# Designing a nanobody against a DUF2218 protein

The target is a DUF2218 domain-containing protein from Actinomycetes, possibly a single domain of it.

Target sequence: MDTSVQVEARVTGAAAERAVEAFLEPLTHDPAADGAGGVRVHHWGGFTVESAPAADGDGWRLVLASAGEDGFDSVEGAADSLVDALRATPGEVRLSWRALPATRVTDADPDAL

Starting nanobody (VHH): QVQLAESGGGLVQAGGSLRLSCAASGRTFSTYSMGWFRQAPGKERDFVAGIYRTPPINYYADSVKGRFTITRDNYKNTLYLQMDSLKPEDTAVYYCKGLRVPGGRDNFYRVWGQGTLVTVSS

Here is the predicted structure of the unmutated complex.
Amino acid sequence: MDTSVQVEARVTGAAAERAVEAFLEPLTHDPAADGAGGVRVHHWGGFTVESAPAADGDGWRLVLASAGEDGFDSVEGAADSLVDALRATPGEVRLSWRALPATRVTDADPDAL
Amino acid sequence: QVQLAESGGGLVQAGGSLRLSCAASGRTFSTYSMGWFRQAPGKERDFVAGIYRTPPINYYADSVKGRFTITRDNYKNTLYLQMDSLKPEDTAVYYCKGLRVPGGRDNFYRVWGQGTLVTVSS
């Protein structure tokens, strides 16, 4: 599957886990696609979410991804839903974003270049 | 509601540069995520570059990253695409798109310009 748009969200703060779970709750969990390190995969309509606790132990990492010509739209919708879930969650939550390459290369990730 | 009009297309030699503009009229330009798409003859419309409102980032298709730069000027209500190091495969009609999600992820409001032709000759 060719990915058209891919962005990373980092969610931190004391309420980060509750906020991420609230965002994921209405999505369809795909347990066959889950991975090591607490990686879970969810789907909804035109986008996919990979979520995991951050490797440094501070917060959660989410990757919002979509394919096809509606990928720009789907990621905006997913990102808005994440922001809404964070705003609705009591407690301290912080959010940051990073663009990722549209095609993932697992041995090398050139998005920093 | 926003109306979009592209300009700046034309004929350019490979290796050259061109700057596209997308003038927005109407209210609330700053609340839209904006993007450039292109369609070559016989092909599907492809994403080129975007400026999201949420997340607040710029995003580029891999085929144009490093060569194209998207910017917006909310004072002038204008979206730009600077295209450098142009290749024949960049030949397409380029479209400006605006996007809002006013009721959540299921409620998209989309607006398109009419397009501007870019031809890159060998």
């Amino acid at each position: 599957m060719d990915t058209s748009v891919q962005v990373e969200a980092r969610v931190t703060g004391a309420a980060a886990e509750r906020a991420v779970e609230a965002f994921l709750e209405p999505l369809t969990h795909d347990p066959a696609a889950d991975g090591a390190g607490g990686v879970r995969v969810h789907h909804w309509g035109g986008f996919t979410v990979e979520s995991a606790p951050a490797a440094d132990g501070d917060g959660w990492r989410l990757v919002l991804a979509s394919a096809g010509e509606d990928g720009f739209d789907s990621v905006e919708g997913a990102a808005d839903s994440l922001v809404d879930a964070l705003r609705a969650t009591p407690g301290e939550v912080r959010l940051s974003w990073r663009a990722l390459p549209a095609t993932r290369v697992t041995d090398a990730d050139p998005d920093a270049l | 509601q926003v109306q979009l009009a592209e300009s700046g297309g034309g004929l350019v030699q490979a290796g050259g540069s061109l700057r596209l503009s997308c003038a927005a009229s109407g209210r609330t330009f700053s609340t839209y995520s904006m993007g450039w798409f292109r369609q070559a003859p016989g092909k599907e419309r492809d994403f080129v570059a975007g400026i999201y409102r949420t997340p607040p980032i710029n995003y580029y298709a891999d085929s144009v990253k490093g060569r194209f730069t998207i910017t917006r000027d909310n004072y002038k209500n204008t979206l730009y695409l600077q295209m450098d190091s142009l290749k024949p495969e960049d030949t397409a009609v380029y479209y400006c798109k605006g996007l809002r999600v006013p009721g959540g992820r299921d409620n998209f409001y989309r607006v398109w310009g009419q397009g501007t032709l870019v031809t890159v000759s060998s």

The site spans a helical stretch bearing target Phe72 and the acidic Asp73, Glu76 and Asp80, along with strands carrying Val5, Val7, Trp97 and Ala99. Numbering is sequential along each chain rather than by an antibody scheme.

All structures and mutation effects here are computed predictions, not measurements. Each trial mutates the current lead, initially the starting nanobody, and is compared with it.

## Tyr52Ile and Asn58His

What do these CDR2 mutations do together? The modelled interaction gets much weaker. Binder Tyr52 lies against target Val5, Phe72, Val75 and Glu76, while binder Asn58 only grazes the target. The variant cannot be placed reliably. Losing the ring is a plausible cause, but neither mutation is tested alone.

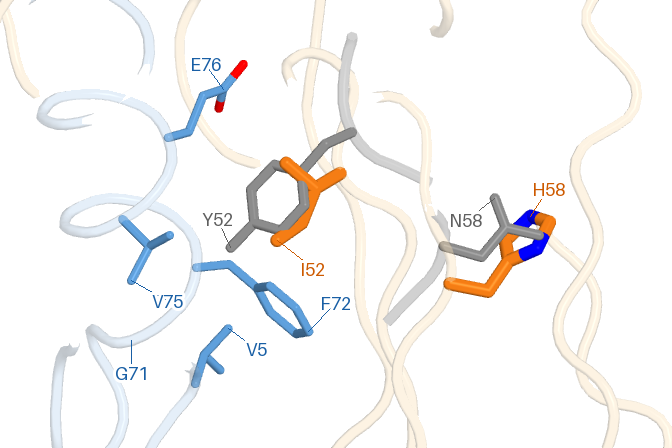
Tyr52Ile and Asn58His with target Val5, Phe72, Val75 and Glu76; close-ups show old side chains in gray, new ones in orange and target residues in blue. Each close-up shows one of several predicted models, with close polar atoms joined by dashes; some don't hold up in repeat predictions, and the text doesn't count them.

## Pro56Leu

How does leucine fare in place of this CDR2 proline? It ranks worse. Proline rests on target Trp97, which leucine hardly reaches, and binder Thr54 loses its hydrogen bond to target Asp80. Proline's rigidity may hold the loop in shape.

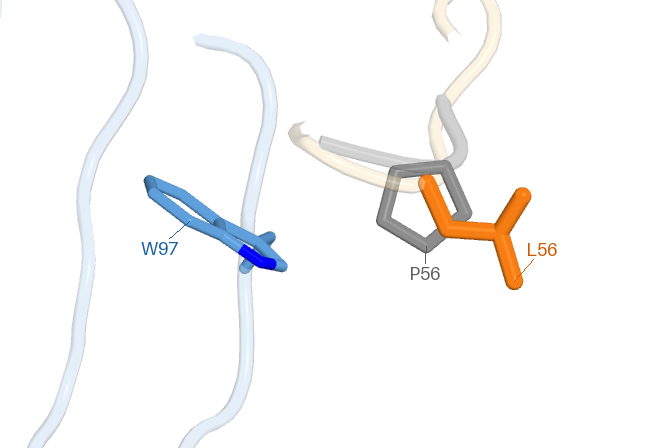
Pro56Leu with target Trp97.

## Gly35Val and Leu99Gln

What follows from enlarging a CDR1 residue and making a CDR3 residue polar? A predicted loss. Binder Val35 gains packing on target Phe72, and binder Gln99 trades packing on target Asp73 and Glu76 for hydrogen bonds. However, binder Phe37 leaves target Phe72, and binder Tyr52 leaves target Val5. The new side chains may disturb their neighbors' fit.

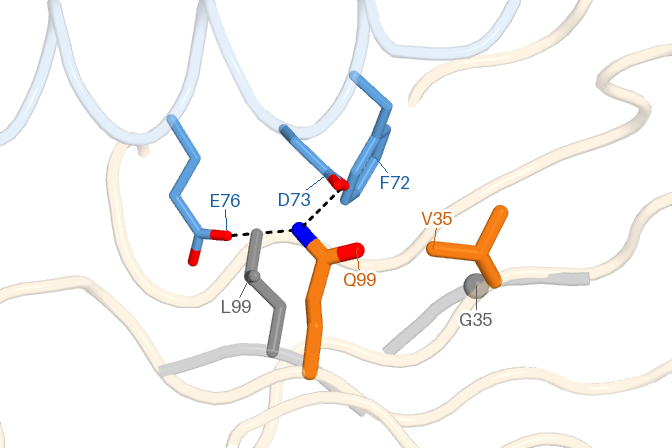
Leu99Gln and Gly35Val with target Phe72, Asp73 and Glu76.

## Thr54Ser and Ile57Leu

Do two conservative CDR2 mutations matter? The ranking is essentially unchanged. Serine keeps the hydrogen bond to target Asp80 but gives up threonine's contacts with target Glu76 and Ala79. Leucine adds target Trp97 and Arg98 to isoleucine's partners, Val7 and Ala99. These effects may cancel, and the current lead stays.

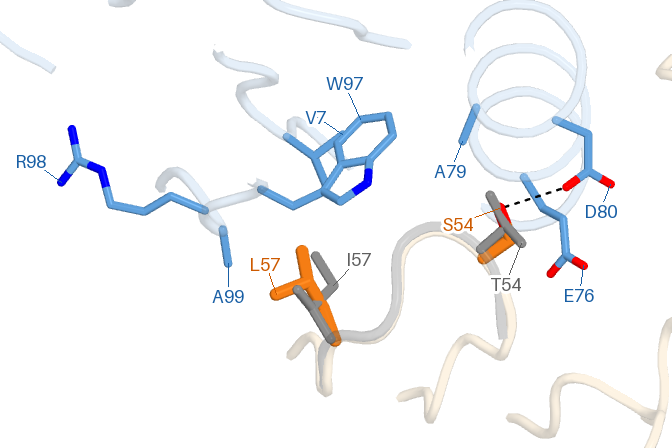
Thr54Ser and Ile57Leu with target Val7, Glu76, Ala79, Asp80, Trp97, Arg98 and Ala99.

## Ser33Lys

What does a positive charge do at this CDR1 position? It is predicted to impair binding severely. Serine touches target Phe72 and hydrogen-bonds to target Glu76, whereas the lysine variant has no dependable pose. Despite its complementary charge, lysine is probably too long for this spot.

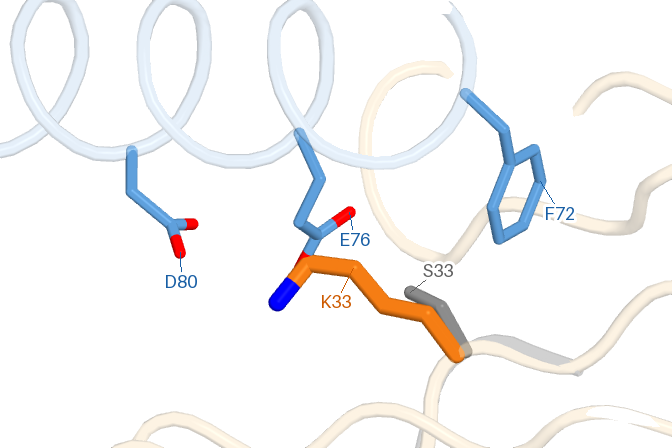
Ser33Lys, laid onto the earlier design's pose, with target Phe72, Glu76 and Asp80.

## Tyr59Gly

What happens when this CDR2 side chain is removed? The modelled interface deteriorates sharply. Tyrosine packs against target Val5, Ala99 and Leu100 and hydrogen-bonds to the backbone of target Gln6, Leu100 and Ala102. Glycine makes no lasting contact, so the binder seems to lose an anchor.

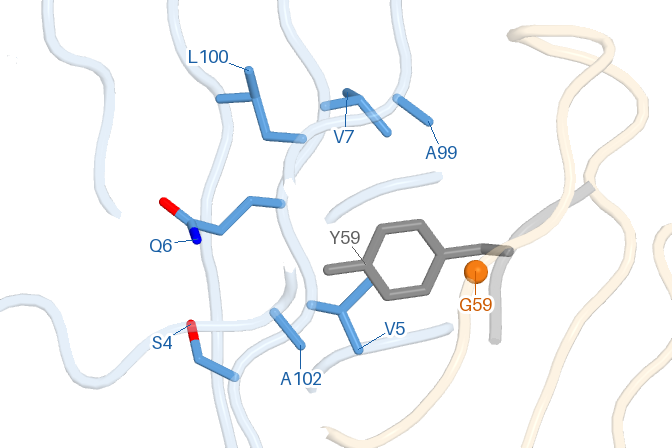
Tyr59Gly with target Val5, Gln6, Ala99, Leu100 and Ala102.

## Tyr52Arg

How does arginine compare with tyrosine here? The modelled interaction gets weaker. Arginine forms salt bridges with target Glu76 and Asp80 but abandons target Val5, Phe72 and Val75. The pose shifts, and binder Thr54 loses its hydrogen bonds. Charge pairing apparently does not repay the lost fit.

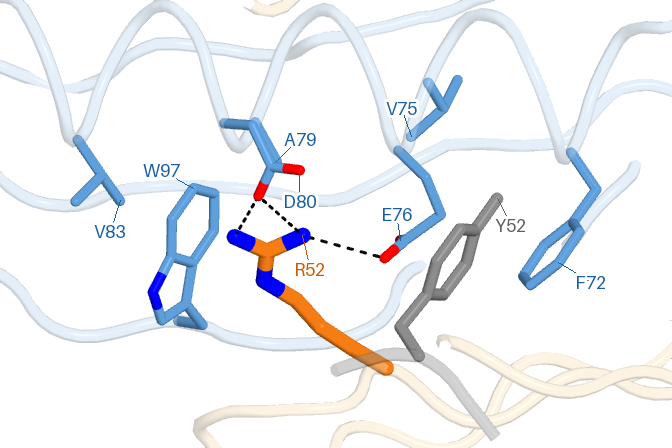
Tyr52Arg with target Phe72, Val75, Glu76, Ala79 and Asp80.

## Tyr52Met

And a flexible, nonpolar side chain at the same position? It ranks far worse. Of tyrosine's target partners, methionine retains only Phe72, and binder Phe37, Pro55 and Leu99 also lose packing. Hydrophobicity alone seems insufficient without a broad, rigid ring.

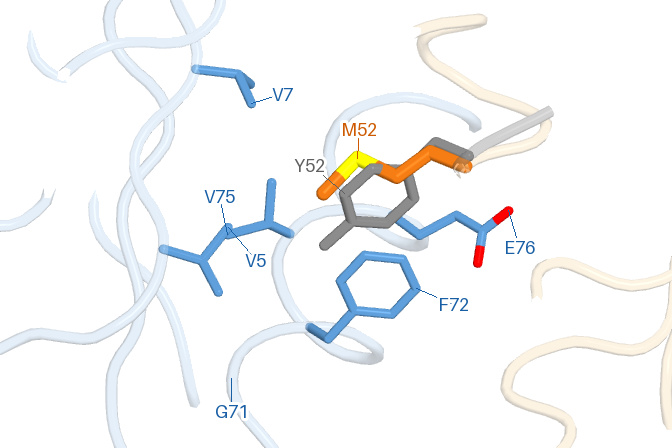
Tyr52Met with target Val5, Phe72, Val75 and Glu76.

## Tyr59Phe

What does removing this tyrosine's hydroxyl do? The result is a large predicted loss. The model finds no convincing placement, so new contacts cannot be read. Since the ring remains, tyrosine's hydrogen bonding to the target backbone is probably what is missed.

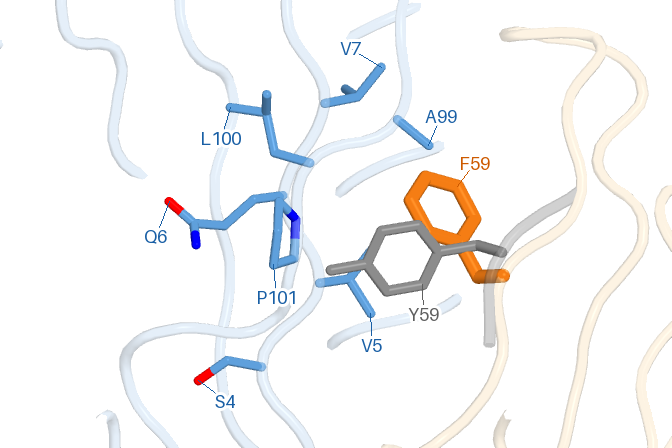
Tyr59Phe with target Val5, Gln6, Ala99 and Leu100.

## Ile57Leu and Pro102Leu

How does Ile57Leu fare with a CDR3 mutation beside it? The pair is predicted to improve binding and becomes the current lead. Leucine at 57 again extends to target Trp97 and Arg98. Binder Asp62 gains hydrogen bonds to target Ala102 and Thr103, although binder Thr54 lets go of target Asp80. Binder position 102 has no stable contact before or after, yet could affect loop shape, so neither mutation earns sole credit.

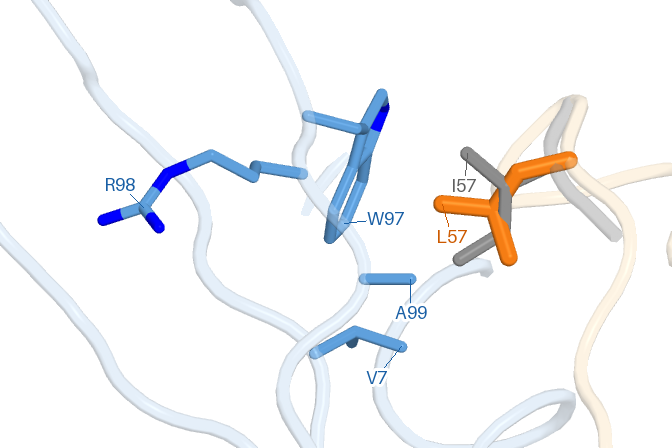
Ile57Leu with target Val7, Trp97, Arg98 and Ala99.

## Tyr52Phe

What does removing the hydroxyl do at position 52? The modelled interface improves, and this mutation joins the current lead. Phenylalanine gives up a hydrogen bond to the target Phe72 backbone but still covers target Val5, Phe72, Val75 and Glu76. In the binder framework, Phe37 now contacts target Glu69, and Arg45 forms a salt bridge with it. The ring seems to be what counts, and shedding the hydroxyl may let the binder settle better.

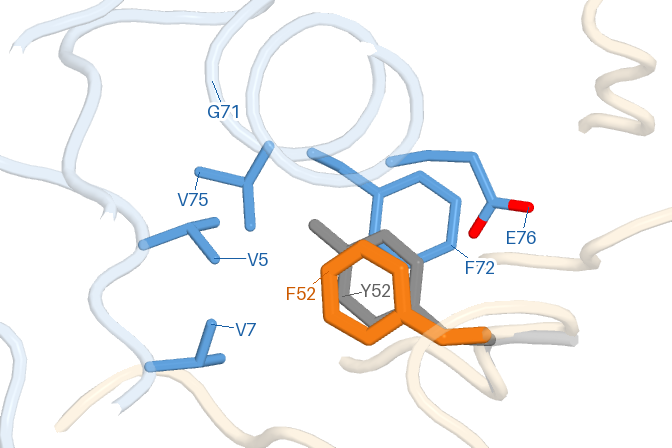
Tyr52Phe with target Val5, Phe72, Val75 and Glu76.

## Arg53Ser and Leu57Ile

What comes of shortening CDR2 Arg53 while restoring isoleucine at 57? The design ranks worse. Arginine merely brushes target Glu76, while serine makes a backbone hydrogen bond to it. Isoleucine touches target Val7 but loses target Trp97 and Arg98, and the framework's packing on target Glu69 disappears. Either mutation could be responsible.

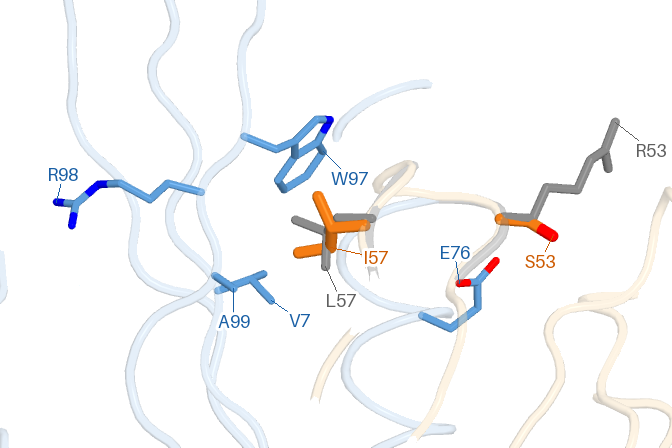
Leu57Ile and Arg53Ser with target Val7, Glu76, Trp97, Arg98 and Ala99.

## Met34Ile and Tyr59Phe

How does Tyr59Phe behave in the current lead, paired with a CDR1 mutation? The modelled interaction gets much weaker. Binder position 34 scarcely touches target Phe72 either way. Phenylalanine at 59 still packs on target Val5, Val7 and Ala99, but tyrosine's hydrogen bonds to the target backbone vanish. This fits the earlier Tyr59Phe result, though Met34Ile may contribute.

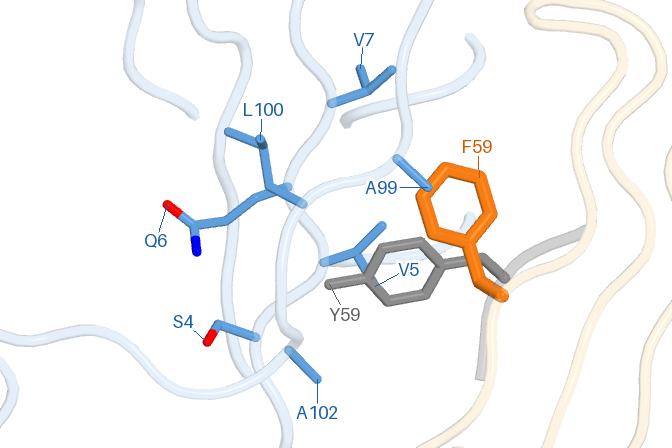
Tyr59Phe with target Val5, Gln6, Val7, Ala99, Leu100 and Ala102.

## Leu57Gln

How does a polar residue fare at position 57? It brings a large predicted loss. Leucine lies on target Trp97, Arg98 and Ala99, while glutamine leaves the pose uncertain. An amide is probably a poor match for this largely nonpolar strand surface.

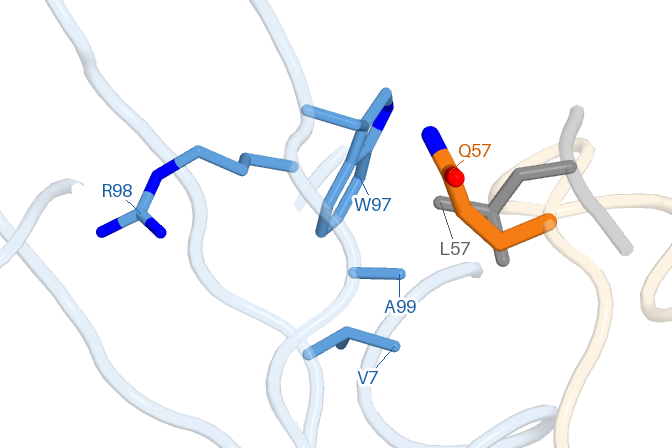
Leu57Gln with target Val7, Trp97, Arg98 and Ala99.

## Lys97Ser

What if this CDR3 lysine becomes small and neutral? The modelled interface deteriorates greatly. Lysine forms a salt bridge with target Asp73, whereas serine has no persistent target contact. Binder Thr54 regains its hydrogen bond to target Asp80, but that apparently cannot replace the charge pair.

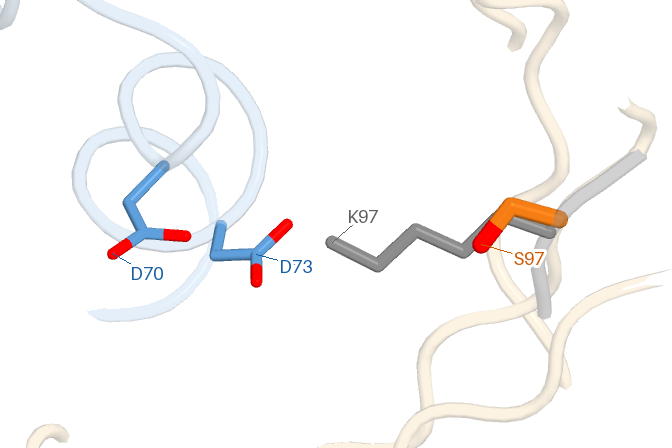
Lys97Ser with target Asp70 and Asp73.

## Tyr59Val

How does a compact hydrophobic residue do at position 59? It is predicted to impair binding. Valine only skims the surface that tyrosine grips, and binder Asp62 loses its hydrogen bonds to target Thr103. Binder Asp46 gains hydrogen bonds to target Thr3, but the contacts do not clearly explain why valine costs less than phenylalanine did.

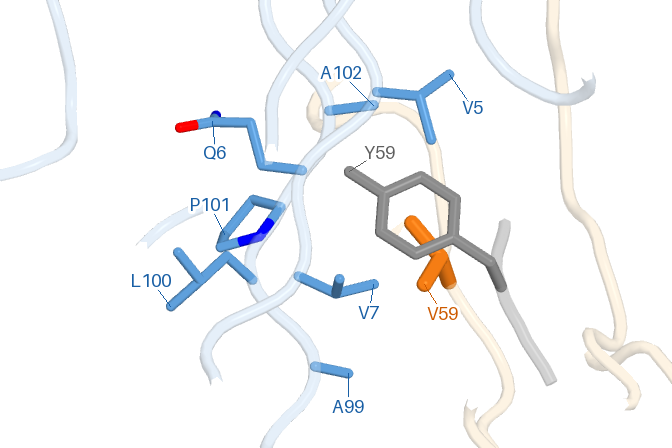
Tyr59Val with target Val5, Gln6, Val7, Ala99, Leu100 and Ala102.

## The resulting design

The best design carries Tyr52Phe, Ile57Leu and Pro102Leu. It ranks far better than the start, with a confidently predicted interface.

Final sequence: QVQLAESGGGLVQAGGSLRLSCAASGRTFSTYSMGWFRQAPGKERDFVAGIFRTPPLNYYADSVKGRFTITRDNYKNTLYLQMDSLKPEDTAVYYCKGLRVLGGRDNFYRVWGQGTLVTVSS

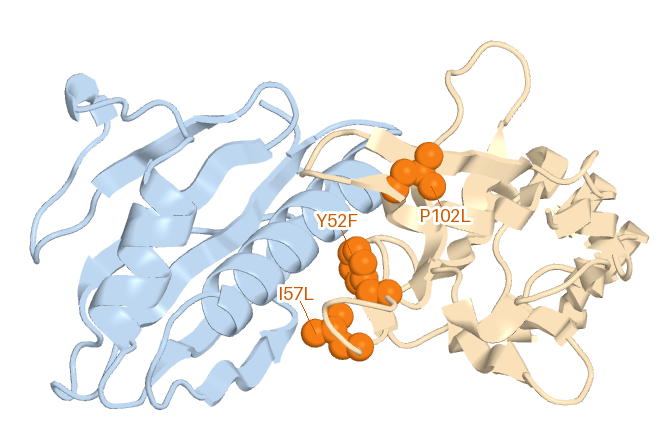
The final complex, with the target pale blue, the binder pale orange and side chains that differ from the start as orange spheres.

## What this target wants

The predictions favor an interface centered on CDR2. Binder position 52 suits an aromatic ring over target Val5, Phe72 and Val75, preferably phenylalanine. Position 59 suits tyrosine, whose ring packs while its hydroxyl can bond to the target backbone. Along the strand bearing target Trp97, they favor proline at binder position 56 and a nonpolar residue at 57, leucine in the best design.

Facing the acidic helix, they favor a small polar residue at binder position 33 and lysine at 97 to pair with target Asp73. The predictions argue against removing that lysine, making position 57 polar, dropping the ring at 52 or the hydroxyl at 59, and adding positive charge at 33 or 52 simply because acidic target residues lie nearby.